Researcher: The surface this binder covers is a patch of strands and neighbouring loops on the Pseudomonas plasmid partitioning protein ParA. The binder is a helical miniprotein of 94 residues.

Target sequence: MSSHHCRIENGSLWIESQRVCLPYPADTFLLFKGIVLIRLESPPGEGFNRNIFAFSMAGEVLWQIEESPHGTQADKPFMSLHCDDNAQVIAGCWNGVTYSVNVENGKIQVIQFNK

Starting binder: MKKEELKKIFKEVYEEDGYMLVILAEAAYRVYELIKAGSGKYTPDEAKKLLRAFAKQNKKLYEDLLRKLKDRIEKFKKAKSIDEAFEIVYKEVN

Structure prediction before any mutation:
């Protein structure tokens, strides 16, 4: 199957021919084991920190990522989302902490404290 | 989160923000799906913010759809035959 199964167009996520409704514009997506992981824009000052969602290929919402418990700042959205060489889903947070993401439920676990 | 709490939030956003019911109802469905999916607990404040965020995006998508349909209506008003109407559809898809 081609990469046209999922795409982001003008902030909208498309899974197949279905436009998925999101609470904020889509920025980055990752296909992982039949799950669409999507990182959303988080406007400054709104405190939208749980900005990663998971959808099935049928467009059903599976979970919203757990908020980082670290740091005292109000704005600490996730700033990156990728899969590493060990098939772990990795999310970097604005607070400088890097997490692994449990793809079954969106819970996070610290991999690395930075800065 | 209980049904009564979600209903209260729904009514508050409806009264405060003035969304069309269909826009707000679809947004509420998305929030309910997240709560049922068990993505941790949602406080009433978090649920209300999420409802507003979904409703705002739903309104944008609804307005875009209406604009596209309006454009299509004007094009089809000008079609003088079934063949011309087909060409309009074919162009839109390709």
């Amino acid at each position: 199957m081609s990469s046209h199964h999922c795409r982001i167009e003008n902030g909208s996520l498309w899974i197949e021919s279905q436009r998925v409704c999101l609470p904020y514009p889509a920025d980055t997506f990752l296909l992982f084991k039949g799950i669409v992981l999507i990182r959303l824009e988080s406007p400054p000052g709104e405190g939208f920190n749980r900005n990663i969602f998971a959808f099935s290929m049928a467009g059903e919402v599976l979970w919203q990522i757990e908020e980082s418990p670290h740091g005292t700042q109000a704005d600490k959205p996730f700033m990156s989302l990728h899969c590493d060489d060990n098939a772990q889903v990795i999310a970097g947070c604005w607070n400088g902490v890097t997490y692994s993401v449990n793809v079954e439920n969106g819970k996070i676990q610290v991999i690395q404290f930075n800065k | 989160m209980k049904k009564e709490e979600l209903k209260k939030i729904f009514k508050e956003v409806y009264e405060e923000d003035g969304y069309m019911l269909v826009i707000l109802a679809e947004a509420a469905y998305r929030v309910y799906e997240l709560i049922k999916a068990g993505s941790g607990k949602y406080t009433p404040d978090e649920a209300k913010k999420l409802l507003r965020a979904f409703a705002k995006q739903n309104k944008k998508l609804y307005e875009d759809l209406l604009r596209k349909l309006k454009d299509r209506i004007e094009k089809f008003k000008k079609a003088k035959s079934i063949d011309e109407a087909f060409e309009i559809v074919y162009k839109e898809v390709n």

How do the two meet?

Modeller: Binder helix 2 lies against target Phe53 and Val61, the following loop reaches target Arg50 and Gln64, and helix 3 runs along the target loop from Arg19 to Tyr24. All structures and binding outcomes here are computed, not measured. Each step is made on, and compared with, the best design so far, called the reference.

Researcher: What does Leu69Lys do, in the binder loop after helix 3?

Modeller: The modelled interface improves greatly, and this variant becomes the reference. Neither side chain has a steady target contact. Elsewhere, binder Leu34 gains packing against target Trp63 and Gln64, and binder Tyr42 gains a hydrogen bond to target Arg50, so the benefit may be indirect.

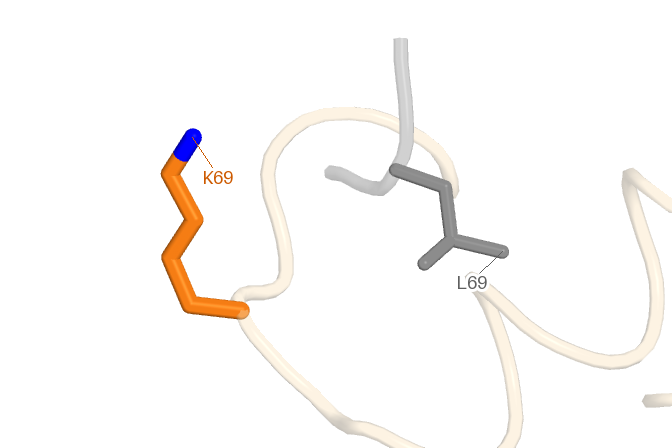
Leu69Lys, with the old binder laid onto the new pose: the old side chain is gray, the new one orange, and target residues, blue in other close-ups, are too distant to draw. In every panel, a dashed line is a polar contact in that particular model; the discussion ignores those that don't recur across predictions.

Researcher: And Ser39Lys, in the loop after helix 2?

Modeller: It is predicted to weaken binding. Serine hydrogen-bonds to the backbone of target Gln64 and rests against Gly106, whereas lysine only packs against target Asn105. A short hydroxyl side chain probably fits that backbone better than a long, charged one.

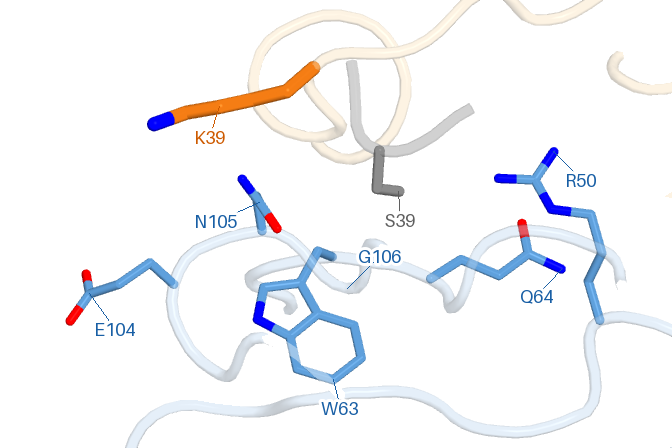
Ser39Lys beside target Gln64, Asn105 and Gly106.

Researcher: What about Ser39Gly?

Modeller: The modelled interface deteriorates sharply. Glycine has no hydroxyl to offer and only grazes the target. Binder Gln57 also loses its contact with target Leu22, and binder Lys70 and Arg72 lose salt bridges to target Glu60, suggesting that the serine helps seat the whole binder.

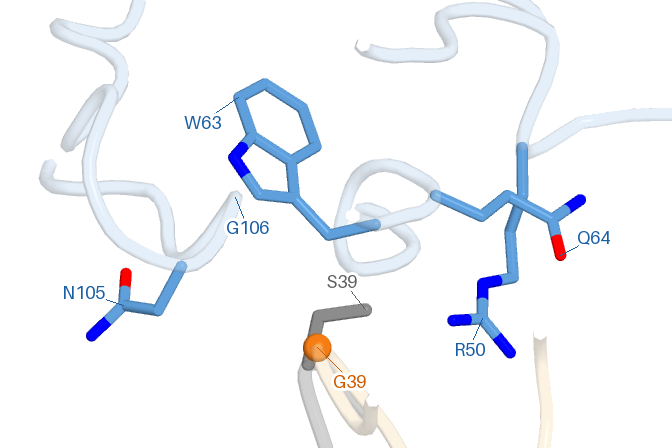
Ser39Gly with target Arg50, Gln64 and Gly106.

Researcher: How does Leu50Phe fare, on helix 3?

Modeller: It is predicted to weaken binding greatly. Leucine sits against the ring of target Pro23, and the variant cannot be placed reliably. Phenylalanine is also hydrophobic, so its size or shape may be the difficulty.

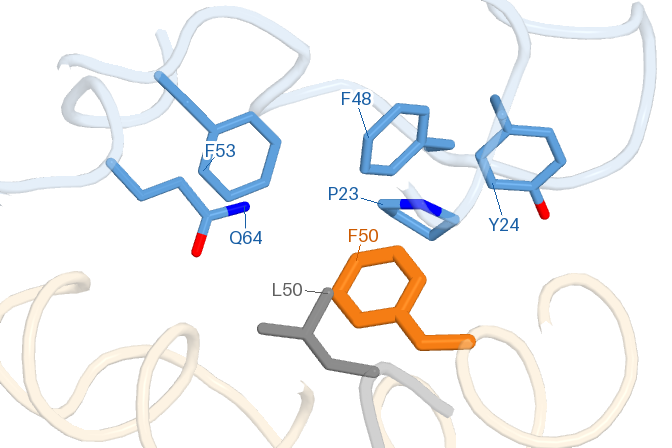
Leu50Phe near target Pro23, Tyr24 and Phe53.

Researcher: Further along that helix, what comes of Asp64Ile?

Modeller: A large deterioration in the modelled interface. Aspartate forms a salt bridge with target Arg19. Isoleucine still touches that arginine but cannot pair with its charge, which likely explains the loss.

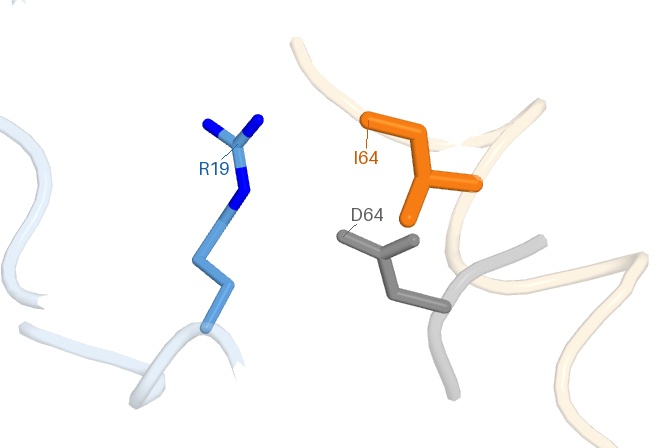
Asp64Ile beside target Arg19.

Researcher: What happens with Tyr29His/Ser39Asn/Glu46Trp, spanning helix 2, the loop and helix 3?

Modeller: Together they are predicted to weaken binding substantially. In the reference, binder Tyr29 hardly reaches target Glu60, binder Ser39 makes its hydrogen bond, and binder Glu46 forms a salt bridge with target Arg50. Tryptophan cannot keep that bridge, but the new pose is uncertain and no single mutation can be blamed.

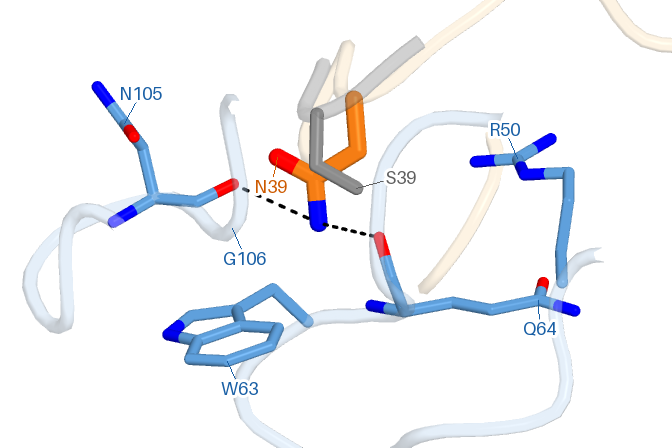
Ser39Asn with target Arg50, Gln64 and Gly106.

Researcher: And Ser39Asn/Tyr42Gln/Leu50His?

Modeller: The modelled interface deteriorates severely, leaving no dependable pose. In the reference, Tyr42 of the binder loop both packs against and hydrogen-bonds to target Arg50 and Gln64. This step removes its ring, replaces the serine and makes a partner of target Pro23 more polar, and those effects cannot be separated here.

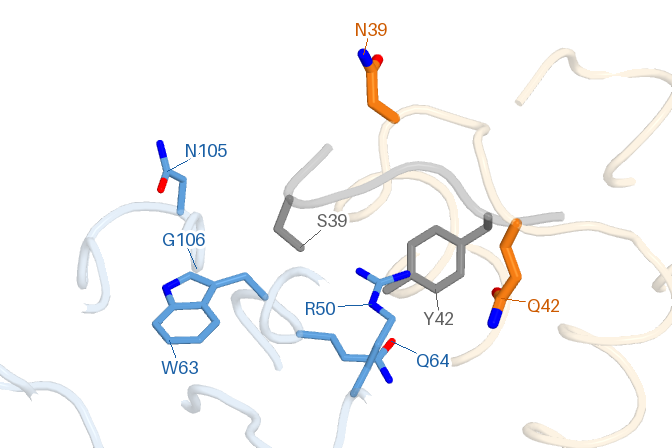
Ser39Asn/Tyr42Gln laid onto the reference pose, near target Arg50 and Gln64.

Researcher: What does Gly40Glu do in the same binder loop?

Modeller: Predicted binding weakens greatly. Glycine only brushes target Arg50, and the variant's placement is unclear, so contacts do not explain the result. The loop may need a backbone shape that glycine adopts easily.

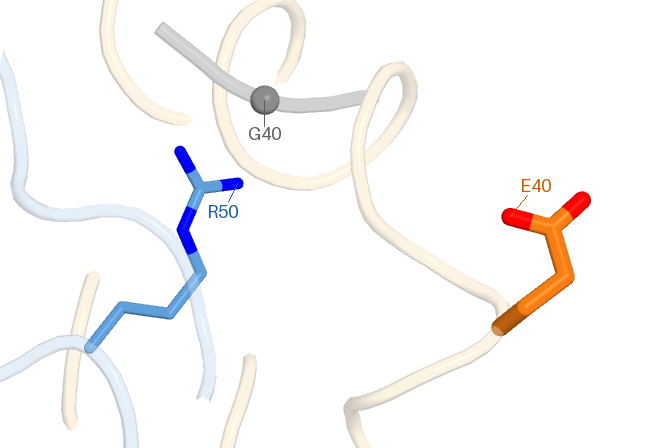
Gly40Glu laid onto the reference pose, beside target Arg50.

Researcher: Back on helix 3, how about Gln57Leu?

Modeller: The modelled interface deteriorates markedly. Glutamine lies against target Leu22, which might seem a natural partner for leucine, yet no trustworthy pose emerges. Perhaps the polar amide suits a partly exposed position.

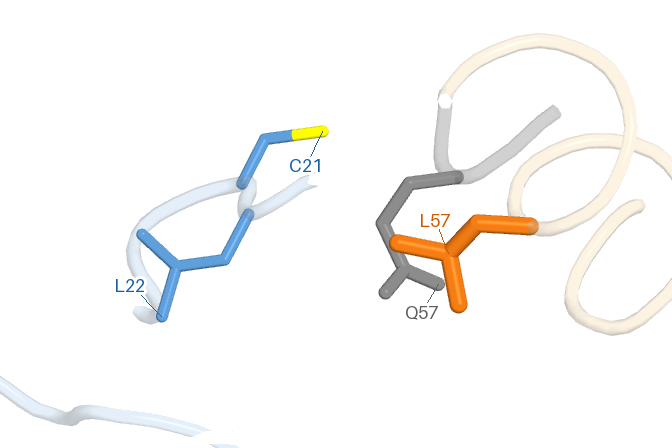
Gln57Leu with target Cys21 and Leu22.

Researcher: And Gly40Asp in the loop?

Modeller: This mutation is predicted to weaken binding by a wide margin. Glycine's faint contact with target Arg50 gives way to an equally faint one with target Lys107, without a salt bridge. Both acidic replacements fare poorly, so either lost flexibility or added charge could be responsible.

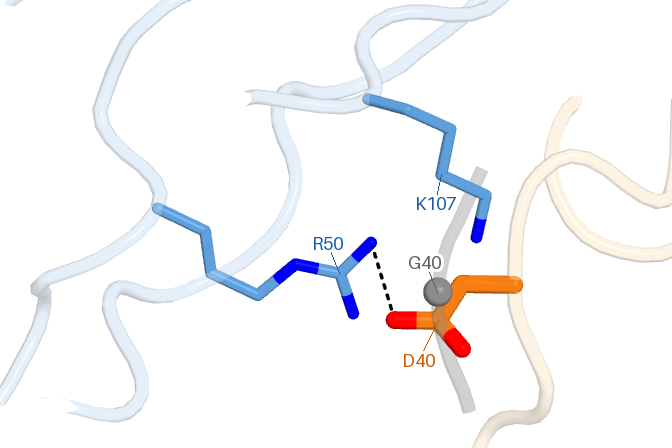
Gly40Asp near target Arg50 and Lys107.

Researcher: What follows from Leu50Asn?

Modeller: The modelled interface deteriorates steeply. Leucine's packing on target Pro23 gives way to an unresolved pose. Since both polar asparagine and bulky phenylalanine fall short, the site seems to prefer a medium-sized aliphatic side chain.

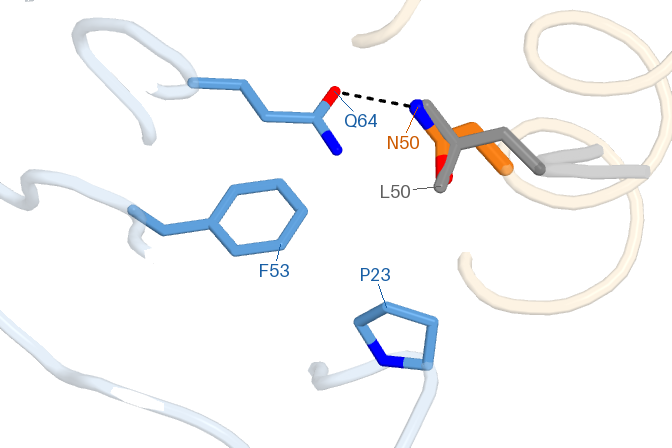
Leu50Asn with target Pro23, Phe53 and Gln64.

Researcher: How does Ser39Gly/Tyr42Ser/Leu50Arg compare?

Modeller: Binding is predicted to be far weaker, and the new contacts cannot be assigned. The loop side chains that held target Gln64 shrink, and a charge replaces the leucine facing target Pro23. Ser39Gly is costly alone, but the share of the others is unknown.

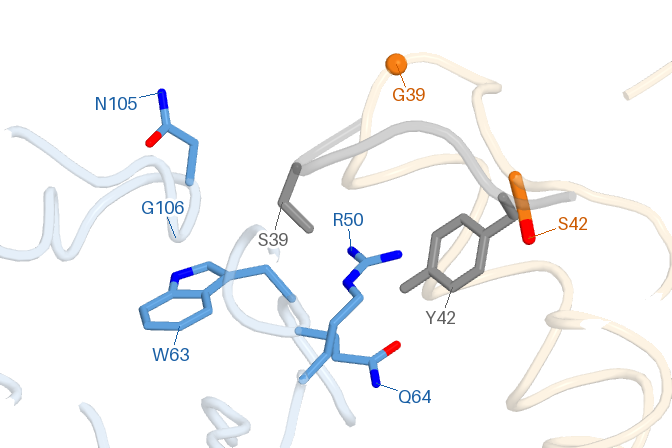
Ser39Gly/Tyr42Ser laid onto the reference pose, near target Arg50, Gln64 and Gly106.

Researcher: On helix 2, what about Leu34Glu?

Modeller: The modelled interface deteriorates heavily. Leucine nestles among target Phe53, Val61, Trp63 and Gln64, while the glutamate variant has no reliable placement. Burying a carboxylate in this largely hydrophobic patch would probably be expensive.

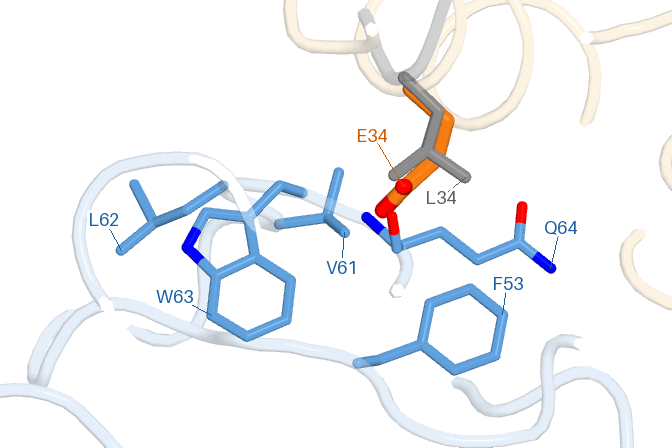
Leu34Glu laid onto the reference pose, with target Phe53, Val61, Trp63 and Gln64.

Researcher: And Arg30Glu/Tyr42Phe/Asp64Ala?

Modeller: The combination is predicted to weaken binding greatly. Binder Arg30, on helix 2, pairs with target Glu60 and hydrogen-bonds to the backbone of target Gly59. This step reverses that charge, removes the tyrosine hydroxyl and deletes the acidic partner of target Arg19. Any of these could matter, and the pose is too uncertain to say more.

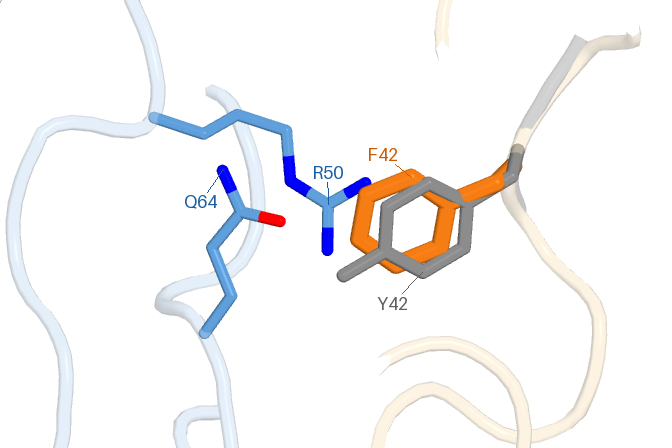
Tyr42Phe laid onto the reference pose, beside target Arg50 and Gln64.

Researcher: What does Tyr42Gln do by itself?

Modeller: The modelled interface deteriorates sharply. Glutamine keeps a hydrogen bond to target Gln64 but loses the one to Arg50, along with the packing against both. Binder Gln57 also releases target Leu22, and binder Lys70 loses its bridge to target Glu60. The ring apparently supplies support that an amide cannot.

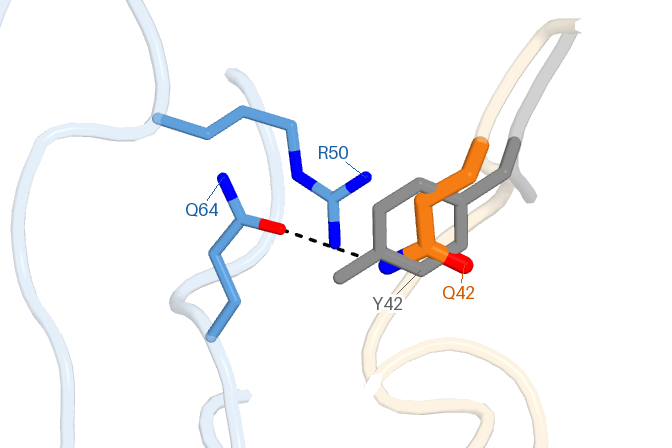
Tyr42Gln with target Arg50 and Gln64.

Researcher: What about Gly38Gln, earlier in that loop?

Modeller: Much weaker binding is predicted. Glycine scarcely meets target Lys107, and the variant has no clear pose, so contacts offer little explanation. Here too the turn may depend on glycine's backbone freedom.

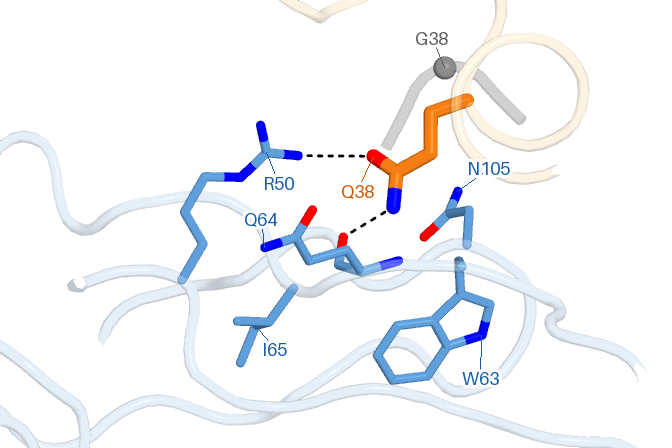
Gly38Gln near target Trp63, Gln64 and Asn105.

Researcher: How does Phe54Tyr fare, on helix 3?

Modeller: It is predicted to strengthen binding, and joins Leu69Lys in the reference. The ring stays against target Leu22 and Pro23 but leaves Cys21, which binder Arg30 now touches. Binder Leu34 loses target Trp63, binder Gln57 loses target Leu22, and binder Lys68 loses a hydrogen bond to the backbone of target Arg19. These contacts do not readily explain the gain.

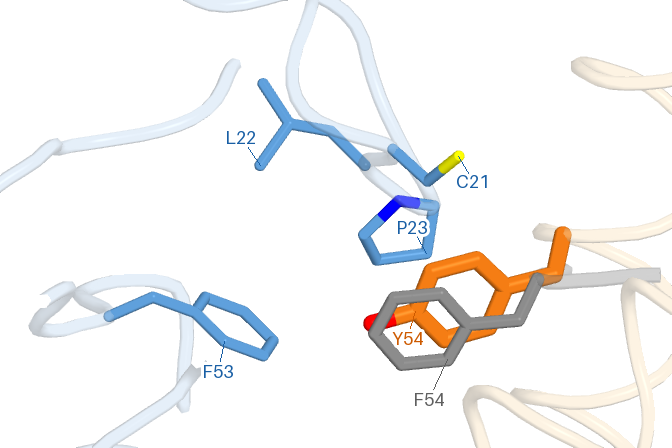
Phe54Tyr with target Cys21, Leu22 and Pro23.

Researcher: And Arg30Asn/Tyr54Phe/Lys68Asn?

Modeller: The modelled interface improves, making this the reference. The pose shifts: binder Asn30 meets target Val61 where arginine met Cys21, and binder Asn68 packs against target Gln18 where lysine only skimmed Arg19 and Cys21. The restored Phe54 keeps target Leu22 and Pro23. Binder Leu34 and Ala37 gain contact with target Trp63, and the backbone of binder Lys41 hydrogen-bonds to target Arg50. Shorter side chains may let the helices settle differently, though no mutation can be credited alone.

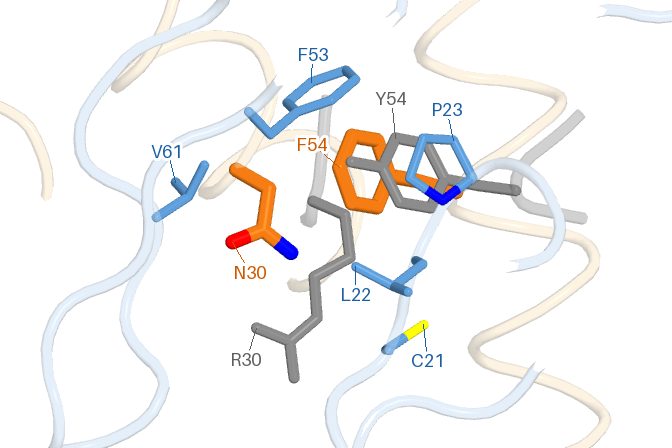
Tyr54Phe/Arg30Asn with target Cys21, Leu22, Pro23 and Val61.

Researcher: Which design ranks best overall?

Modeller: That last variant, which carries Arg30Asn/Lys68Asn/Leu69Lys relative to the start. Its modelled interface is greatly improved and confidently predicted.

Final binder: MKKEELKKIFKEVYEEDGYMLVILAEAAYNVYELIKAGSGKYTPDEAKKLLRAFAKQNKKLYEDLLRNKKDRIEKFKKAKSIDEAFEIVYKEVN

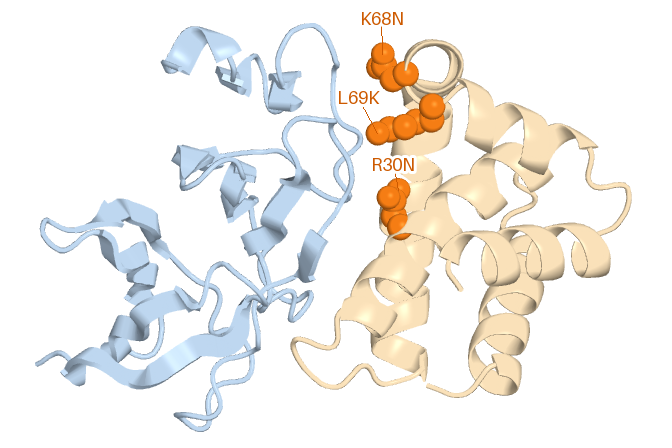
The final complex, with the target pale blue, the binder pale orange and the side chains that differ from the start as orange spheres.

Researcher: So what does this target want from a binder?

Modeller: The predictions favor a hydrophobic centre: binder Leu34 against target Phe53, Val61 and Trp63, binder Leu50 against target Pro23, and an aromatic ring at binder position 54 over target Leu22 and Pro23. In the binder loop, they favor Ser39 for bonding to the target backbone, glycines on either side of it, and Tyr42 to engage target Arg50 and Gln64.

Around that centre, they favor binder Gln57 beside target Leu22, an acid at binder position 64 for target Arg19, and basic residues facing target Glu60, a role that binder Lys69 and Arg72 fill in the final pose. Asparagines at binder positions 30 and 68 are supported only as part of a combination. The predictions argue against putting an acid at binder position 34, making position 50 bulkier or polar, replacing the loop's serine, tyrosine or glycines, and trading Gln57 or Asp64 for a hydrophobic side chain.